Engineer: What surface does this minibinder cover on its target, a bacterial MbtH domain protein?

The target sequence: MNELVQRLAAEKHPVIVGGSRPTLEEFKKRVEELEYVFLTFTETRGGTDLGVRLDKKACDLSQADFQQGKGNLHLEGTLTLNYVPVRCVADIDLSTLSGSGRLIPLEEARI

The starting binder: DPEYKLVKLPYKTKEELFEAAEYIVENKLKFSAVKELAKKAGVPVDVSEKKYTVLNVNSGPKENGKYILLVYFKRQ

This is the structural model for those sequences.
């Protein structure tokens, strides 16, 4: 399995909300309207910017207060990284637009 | 036919890379949005629109001093 995928799957890593304008308003639009967010894993060489197609049923927005810019946002979604299909699981603190995340490699049935 | 295909789009700056990624997402991951950006970058899209859909976009390692946007496609 790809070394970067293995590294990002082994444990949680620091992430920030990605994009050219990572504002609270833009992030809200991406979560709620586009259902596609950018997260940057900052502890890789040069950073790793991932586009995550959100699985809205697995996300938890109940602790998020976009009006006051505070609370926690739990995100789950899917992407392909280096030809490996993965699930991304992340928790974002809205007050900092940062948090932690990890990847979960998706396995196929073998039969 | 492989299950996944990849097109690499080079940019001079990280900001340009994100603007391109955001353009694709704002256009709902349409194949035409990727073709437009690839044409501007002088990069051929050797991926059949009949057989593949745009799946997601990531950054990759720098190549030849350029920031690389990775555009993944999945077979329909």
């Amino acid at each position: 399995m790809n070394e970067l995928v293995q590294r990002l799957a082994a444990e949680k890593h620091p992430v920030i909300v990605g994009g050219s304008r990572p504002t609270l308003e833009e992030f809200k639009k991406r979560v709620e309207e586009l259902e596609y967010v950018f997260l940057t894993f900052t502890e890789t060489r040069g950073g790793t910017d991932l586009g995550v197609r959100l699985d809205k049923k697995a996300c938890d927005l109940s602790q998020a207060d976009f009006q006051q810019g505070k609370g926690n946002l739990h995100l789950e979604g899917t992407l392909t990284l280096n030809y490996v299909p993965v699930r991304c699981v992340a928790d974002i603190d809205l007050s900092t637009l940062s948090g932690s995340g990890r990847l979960i490699p998706l396995e196929e049935a073998r039969i | 036919d492989p299950e996944y295909k990849l097109v690499k789009l080079p940019y001079k700056t990280k900001e340009e890379l994100f603007e391109a990624a955001e353009y694709i997402v704002e256009n709902k991951l349409k194949f035409s949005a990727v073709k437009e950006l690839a044409k501007k970058a002088g990069v051929p899209v050797d991926v059949s629109e009949k057989k593949y859909t745009v799946l997601n976009v990531n950054s990759g390692p720098k190549e030849n001093g350029k920031y690389i946007l990775l555009v993944y496609f999945k077979r329909q």

Analyst: It covers a target strand running from D49 to R53, an aromatic patch at Y36 and F38, and flanking regions around S20 and Y83. The binder's second strand pairs with that strand, while its first helix lies over the patch. None of these binders has been made or assayed, so structures and outcomes alike are predictions. A mutant replaces the parent sequence only when it is predicted to bind better.

Engineer: Binder N58, in the second strand, touches target L50 and hydrogen-bonds to the backbone of G51 and T80. Does N58->Q compromise binding?

Analyst: Yes, predicted binding weakens. Glutamine still touches target L50 but loses both hydrogen bonds, probably because its extra carbon makes it too long for the site.

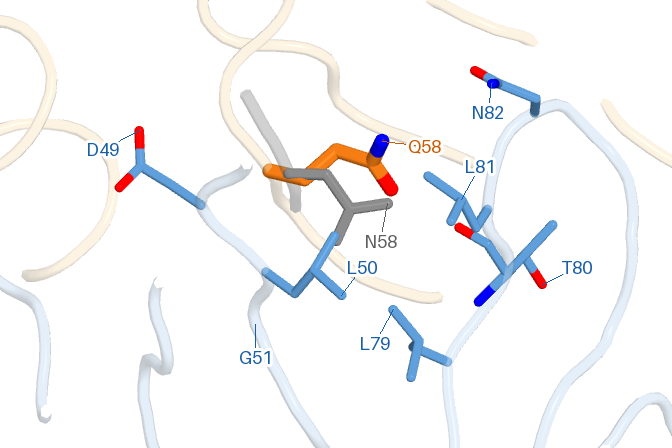
N58->Q near target L50, G51 and T80, with the old side chain gray, the new one orange and target residues blue. Only one of the repeated predictions is pictured each time, with dashes for its possible hydrogen bonds; the text goes by what most predictions agree on, which may be fewer bonds.

Engineer: Binder Y4, in the first strand, rests against target T80 and Y83. Which binds more strongly, Y4->F or the parent sequence?

Analyst: Neither; they look equivalent in the prediction. Phenylalanine keeps target Y83 and trades T80 for P85, suggesting the hydroxyl is dispensable.

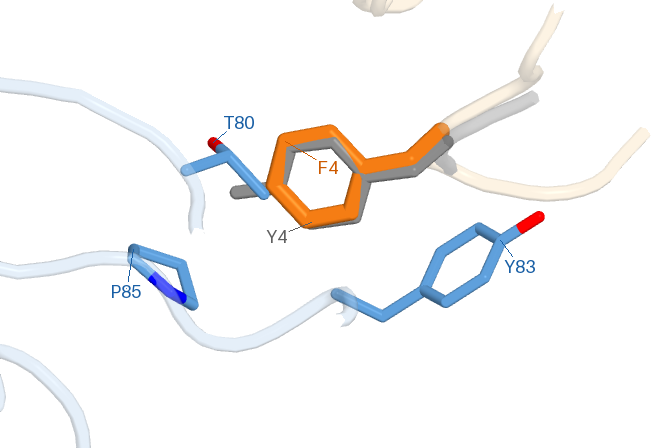
Y4->F beside target T80, Y83 and P85.

Engineer: In the binder's first helix, K14 forms a salt bridge with target D49, and E26 forms one with target K29 while lying near the target's own E26. Does K14->N + E26->I + N58->M improve binding?

Analyst: No, predicted binding is far worse. Binder N14 has no stable contact, I26 touches target L34, and M58 meets target L50 and L81 without the old hydrogen bonds. Binder E22 also loses its bonds to target S20. The lost polar contacts may explain it, but no single change can be blamed.

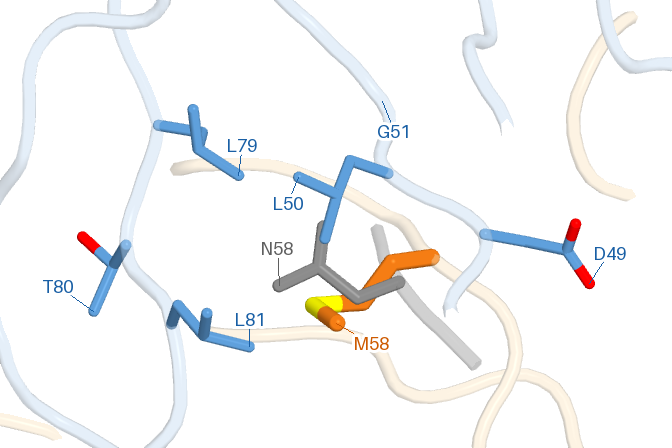
N58->M among target L50, G51, T80 and L81.

Engineer: Any binding penalty from N58->R, replacing that backbone-bonding amide with a long, charged side chain?

Analyst: Yes, a large predicted penalty. Arginine touches target L50 and L81 and hydrogen-bonds to N82, but gives up G51 and T80. Binder L6, N56 and Y72 also lose contacts, so its bulk probably disturbs the surrounding fit.

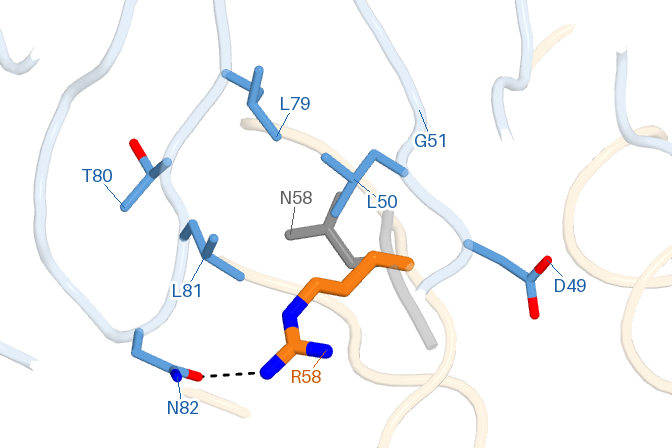
N58->R near target L50, L81 and N82.

Engineer: Does K14->N alone, replacing the lysine paired with target D49, compromise binding?

Analyst: Yes, modelled binding is weaker. The shorter, neutral asparagine only grazes target D49, which suggests the salt bridge is useful.

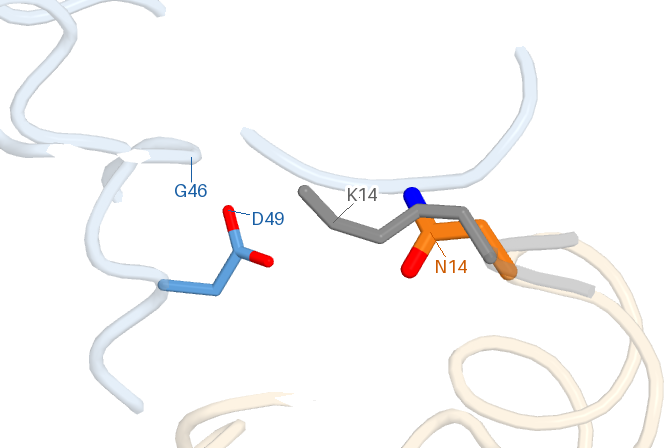
K14->N with target G46 and D49.

Engineer: Binder V57, in the second strand, touches target F38, and its backbone bonds to target Y36 and G51. How does V57->P rank against the parent sequence?

Analyst: The parent sequence is predicted to bind more strongly. Proline keeps the bond to target Y36 but loses G51 and F38, and binder L55 loses its backbone bond to target R53. Proline has no backbone NH to donate, which probably interrupts the strand pairing.

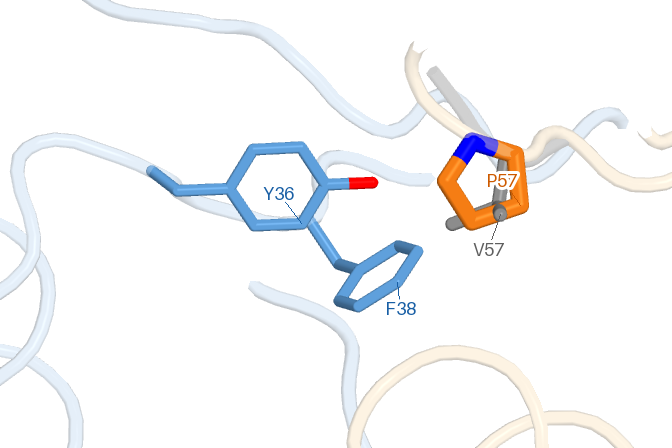
V57->P beside target Y36 and F38.

Engineer: Next door, binder N56 touches target L79 and bonds to the T80 backbone. Does N56->S improve binding?

Analyst: No, it's predicted to be roughly neutral. Serine keeps both contacts, so a small polar residue seems sufficient. Binder N58 loses its bonds to target G51 and T80 here without evident cost, so those bonds alone may not explain that position's sensitivity.

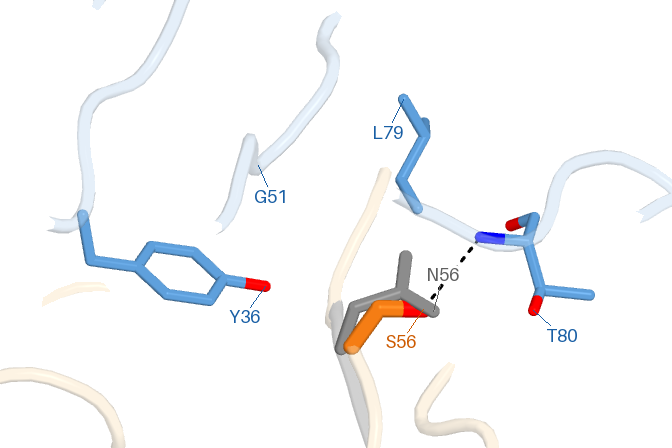
N56->S near target L79 and T80.

Engineer: Binder E22, in the first helix, hydrogen-bonds to target S20, touches F38 and forms a salt bridge with R30. Any penalty from E22->S?

Analyst: None; it's a predicted bonus, and this becomes the parent sequence. Serine hydrogen-bonds to target S20 and R30, and binder E19 now touches S20. A shorter side chain may let the helix settle against this loop, outweighing the lost salt bridge.

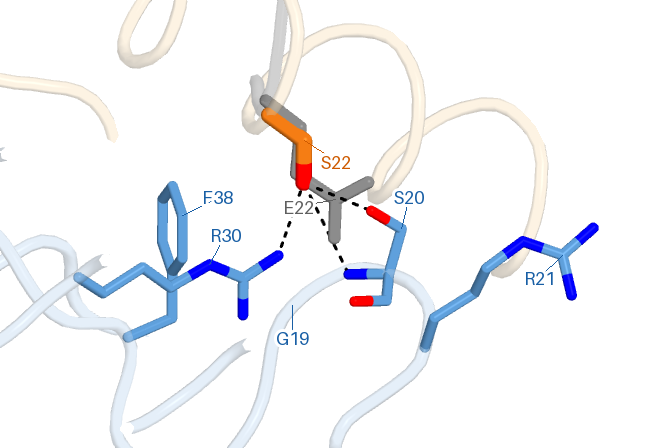
E22->S among target S20, R30 and F38.

Engineer: Binder N56 now touches target Y36 as well as L79, and still bonds to T80. Does N56->L compromise binding?

Analyst: Yes, severely in the prediction. Leucine lies against target Y36, L79 and T80, but its side chain cannot hydrogen-bond. Since serine keeps the bond and is tolerated, the target backbone here probably needs a polar partner.

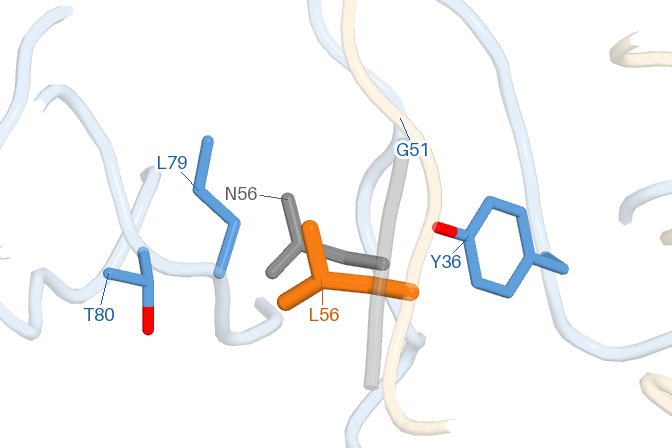
N56->L beside target Y36, L79 and T80.

Engineer: On the binder's first helix, F18 covers target G19, S20 and D49, and A21 touches target F38. Binder N58 has its original contacts. Which binds more strongly, F18->Y + A21->S + N58->E or the parent sequence?

Analyst: The parent sequence, by a wide predicted margin. The mutant cannot be placed reliably on the target, so there are no contacts to explain the loss.

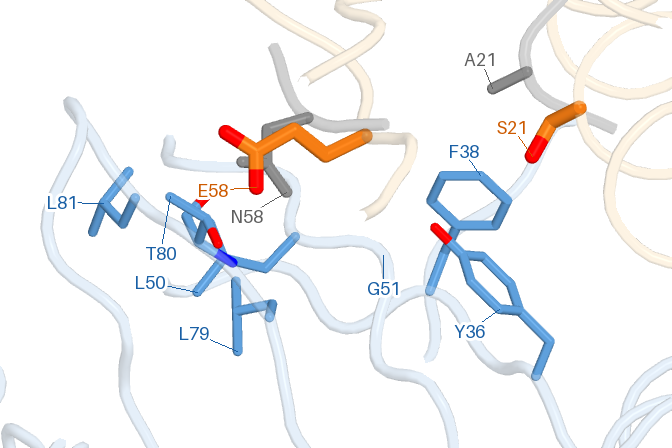
N58->E and A21->S with target F38, L50, G51 and T80.

Engineer: In the current parent sequence, binder V57 holds target Y36 and G51 through its backbone alone. Does V57->S improve binding?

Analyst: Yes, computed binding improves, and S57 joins S22 in the parent sequence. Both backbone bonds persist, and binder N56 gains one to the backbone of target G51. A small polar side chain may let the strands pair more snugly.

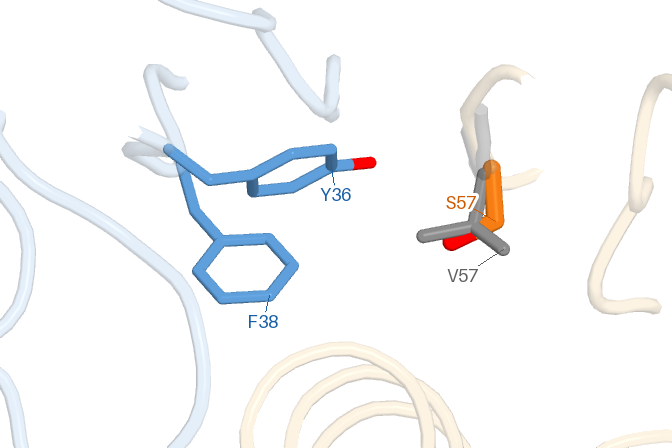
V57->S next to target Y36 and F38.

Engineer: Along that binder strand, V54 only brushes target R53, while N56 and N58 both bond to target G51 and T80. Any penalty from V54->W + N56->V + N58->I?

Analyst: Yes, a heavy one is predicted. Tryptophan hardly reaches target R53, valine makes a backbone bond to target Y36, and isoleucine touches target F38 and L50. The asparagines' bonds vanish, as do the backbone bonds of binder L55 and S57. Together, these hydrophobic changes seem to loosen the strand pairing.

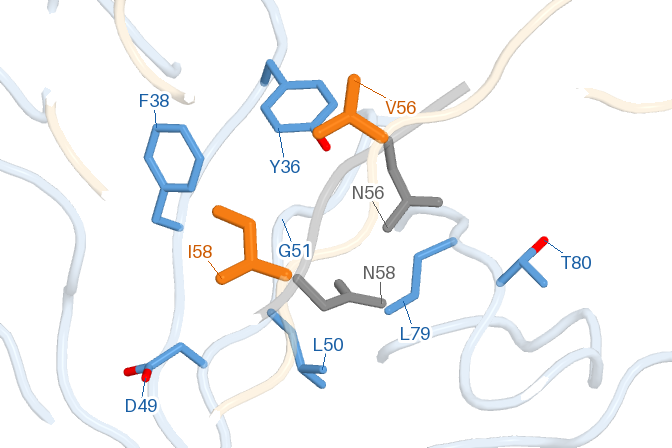
N58->I and N56->V among target Y36, F38, L50 and G51.

Engineer: Binder F18 lies over target G19, S20 and D49. Does F18->H compromise binding?

Analyst: No, it's expected to match the parent sequence, so F18 stays. Histidine still covers target G19 and S20 and hydrogen-bonds to D49, while binder K14 gains a bond to the backbone of target G46. A compact polar ring apparently serves equally well.

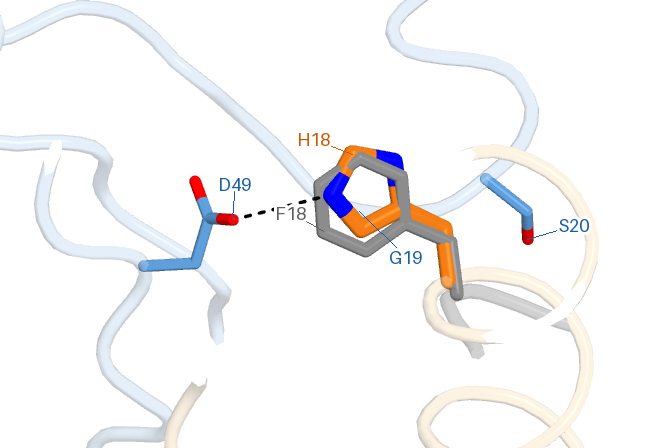
F18->H with target G19, S20 and D49.

Engineer: Binder S59, in the second strand, sits against target D49 and bonds to it through both backbone and side chain. How does S59->Y rank against the parent sequence?

Analyst: The parent sequence is predicted to bind far more strongly. No trustworthy bound arrangement emerges for the mutant, so crowding by the large ring is only a guess.

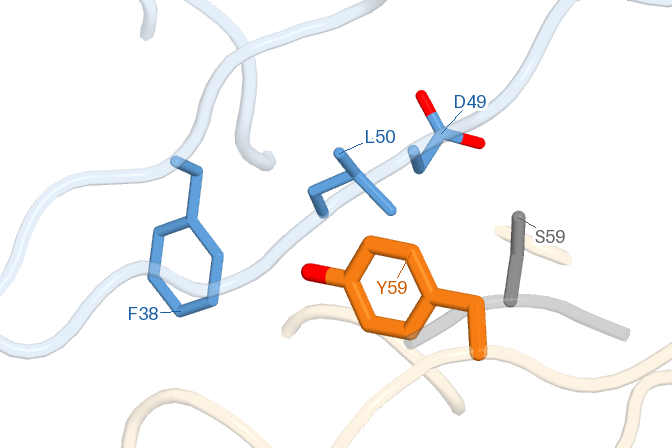
S59->Y near target F38, D49 and L50.

Engineer: Binder S57 makes backbone bonds to target Y36 and G51. Does S57->F improve binding?

Analyst: No, it makes predicted binding much worse. Phenylalanine keeps both bonds and adds contact with target Y36 and F38, but binder N56 loses its bond to target G51. Bulk here may strain the neighbouring fit despite the added aromatic contact.

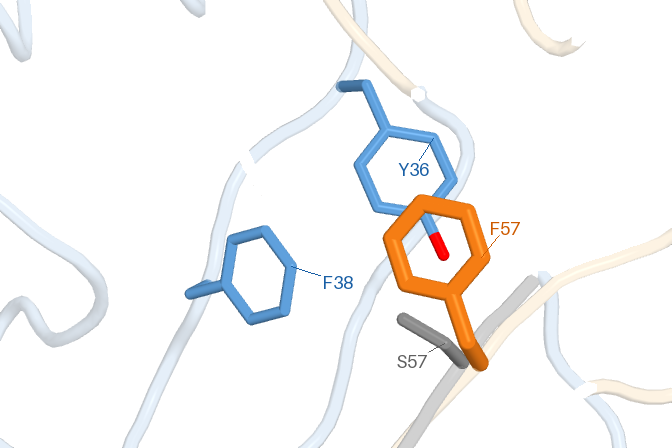
S57->F beside target Y36 and F38.

Engineer: Any penalty from F18->Y alone, adding a hydroxyl to the ring over target G19, S20 and D49?

Analyst: Yes, a large computed penalty. Tyrosine keeps those contacts and hydrogen-bonds to target D49, as the tolerated histidine does. The contacts don't explain the loss, though tyrosine's greater length might matter.

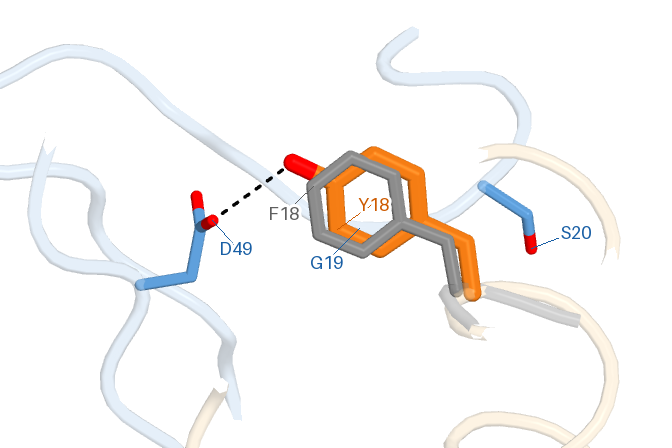
F18->Y with target G19, S20 and D49.

Engineer: Binder D1, at the chain's start, and L70 and R75, in the third strand, have no lasting target contact. Does D1->M + L70->D + R75->K compromise binding?

Analyst: No, it's a predicted improvement, and all three enter the parent sequence. The new residues make no stable contact either. Binder Y72 gains a bond to the backbone of target Y83, while binder S59 loses part of its hold on target D49. The benefit may be indirect; the contacts don't explain it, and no single change can take the credit.

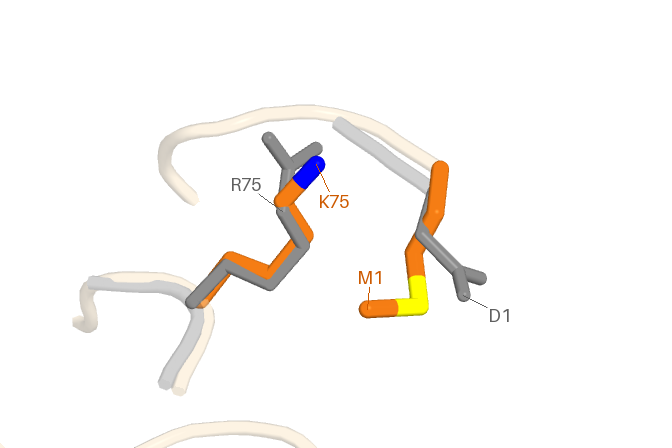
D1->M and R75->K, with no target residue near enough to be drawn.

Engineer: Which design comes out best overall?

Analyst: The one carrying D1->M + E22->S + V57->S + L70->D + R75->K. It is predicted to bind far better than the starting binder, with a confidently modelled interface.

Its sequence: MPEYKLVKLPYKTKEELFEAASYIVENKLKFSAVKELAKKAGVPVDVSEKKYTVLNSNSGPKENGKYILDVYFKKQ

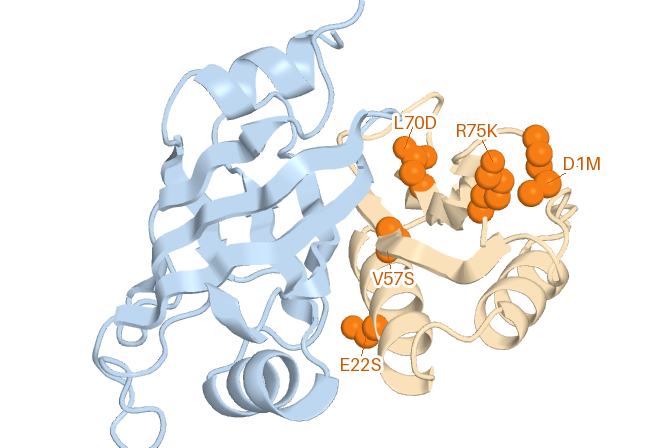
The final complex, with the target pale blue, the binder pale orange and side chains that differ from the start as orange spheres.

Engineer: What does this target want from a binder?

Analyst: The predictions favor a strand at binder positions 55 to 59 that bonds through its backbone to target R53, G51 and D49. It does best with short polar side chains: asparagine or serine at 56, serine at 57 and 59, and asparagine at 58.

On the binder's helix, they favor lysine at 14 opposite target D49, phenylalanine or histidine at 18, and serine at 22 beside target S20 and R30. Binder A21, V25 and L29 cover the target's Y36 and F38 patch, and binder L6 and Y72 meet target Y83, though none of these is varied alone. Either tyrosine or phenylalanine serves at binder position 4.

The predictions argue against tyrosine at binder position 18, proline at 57, longer side chains at 58, and bulky hydrophobic residues from 56 to 59, even where they add contact with the target.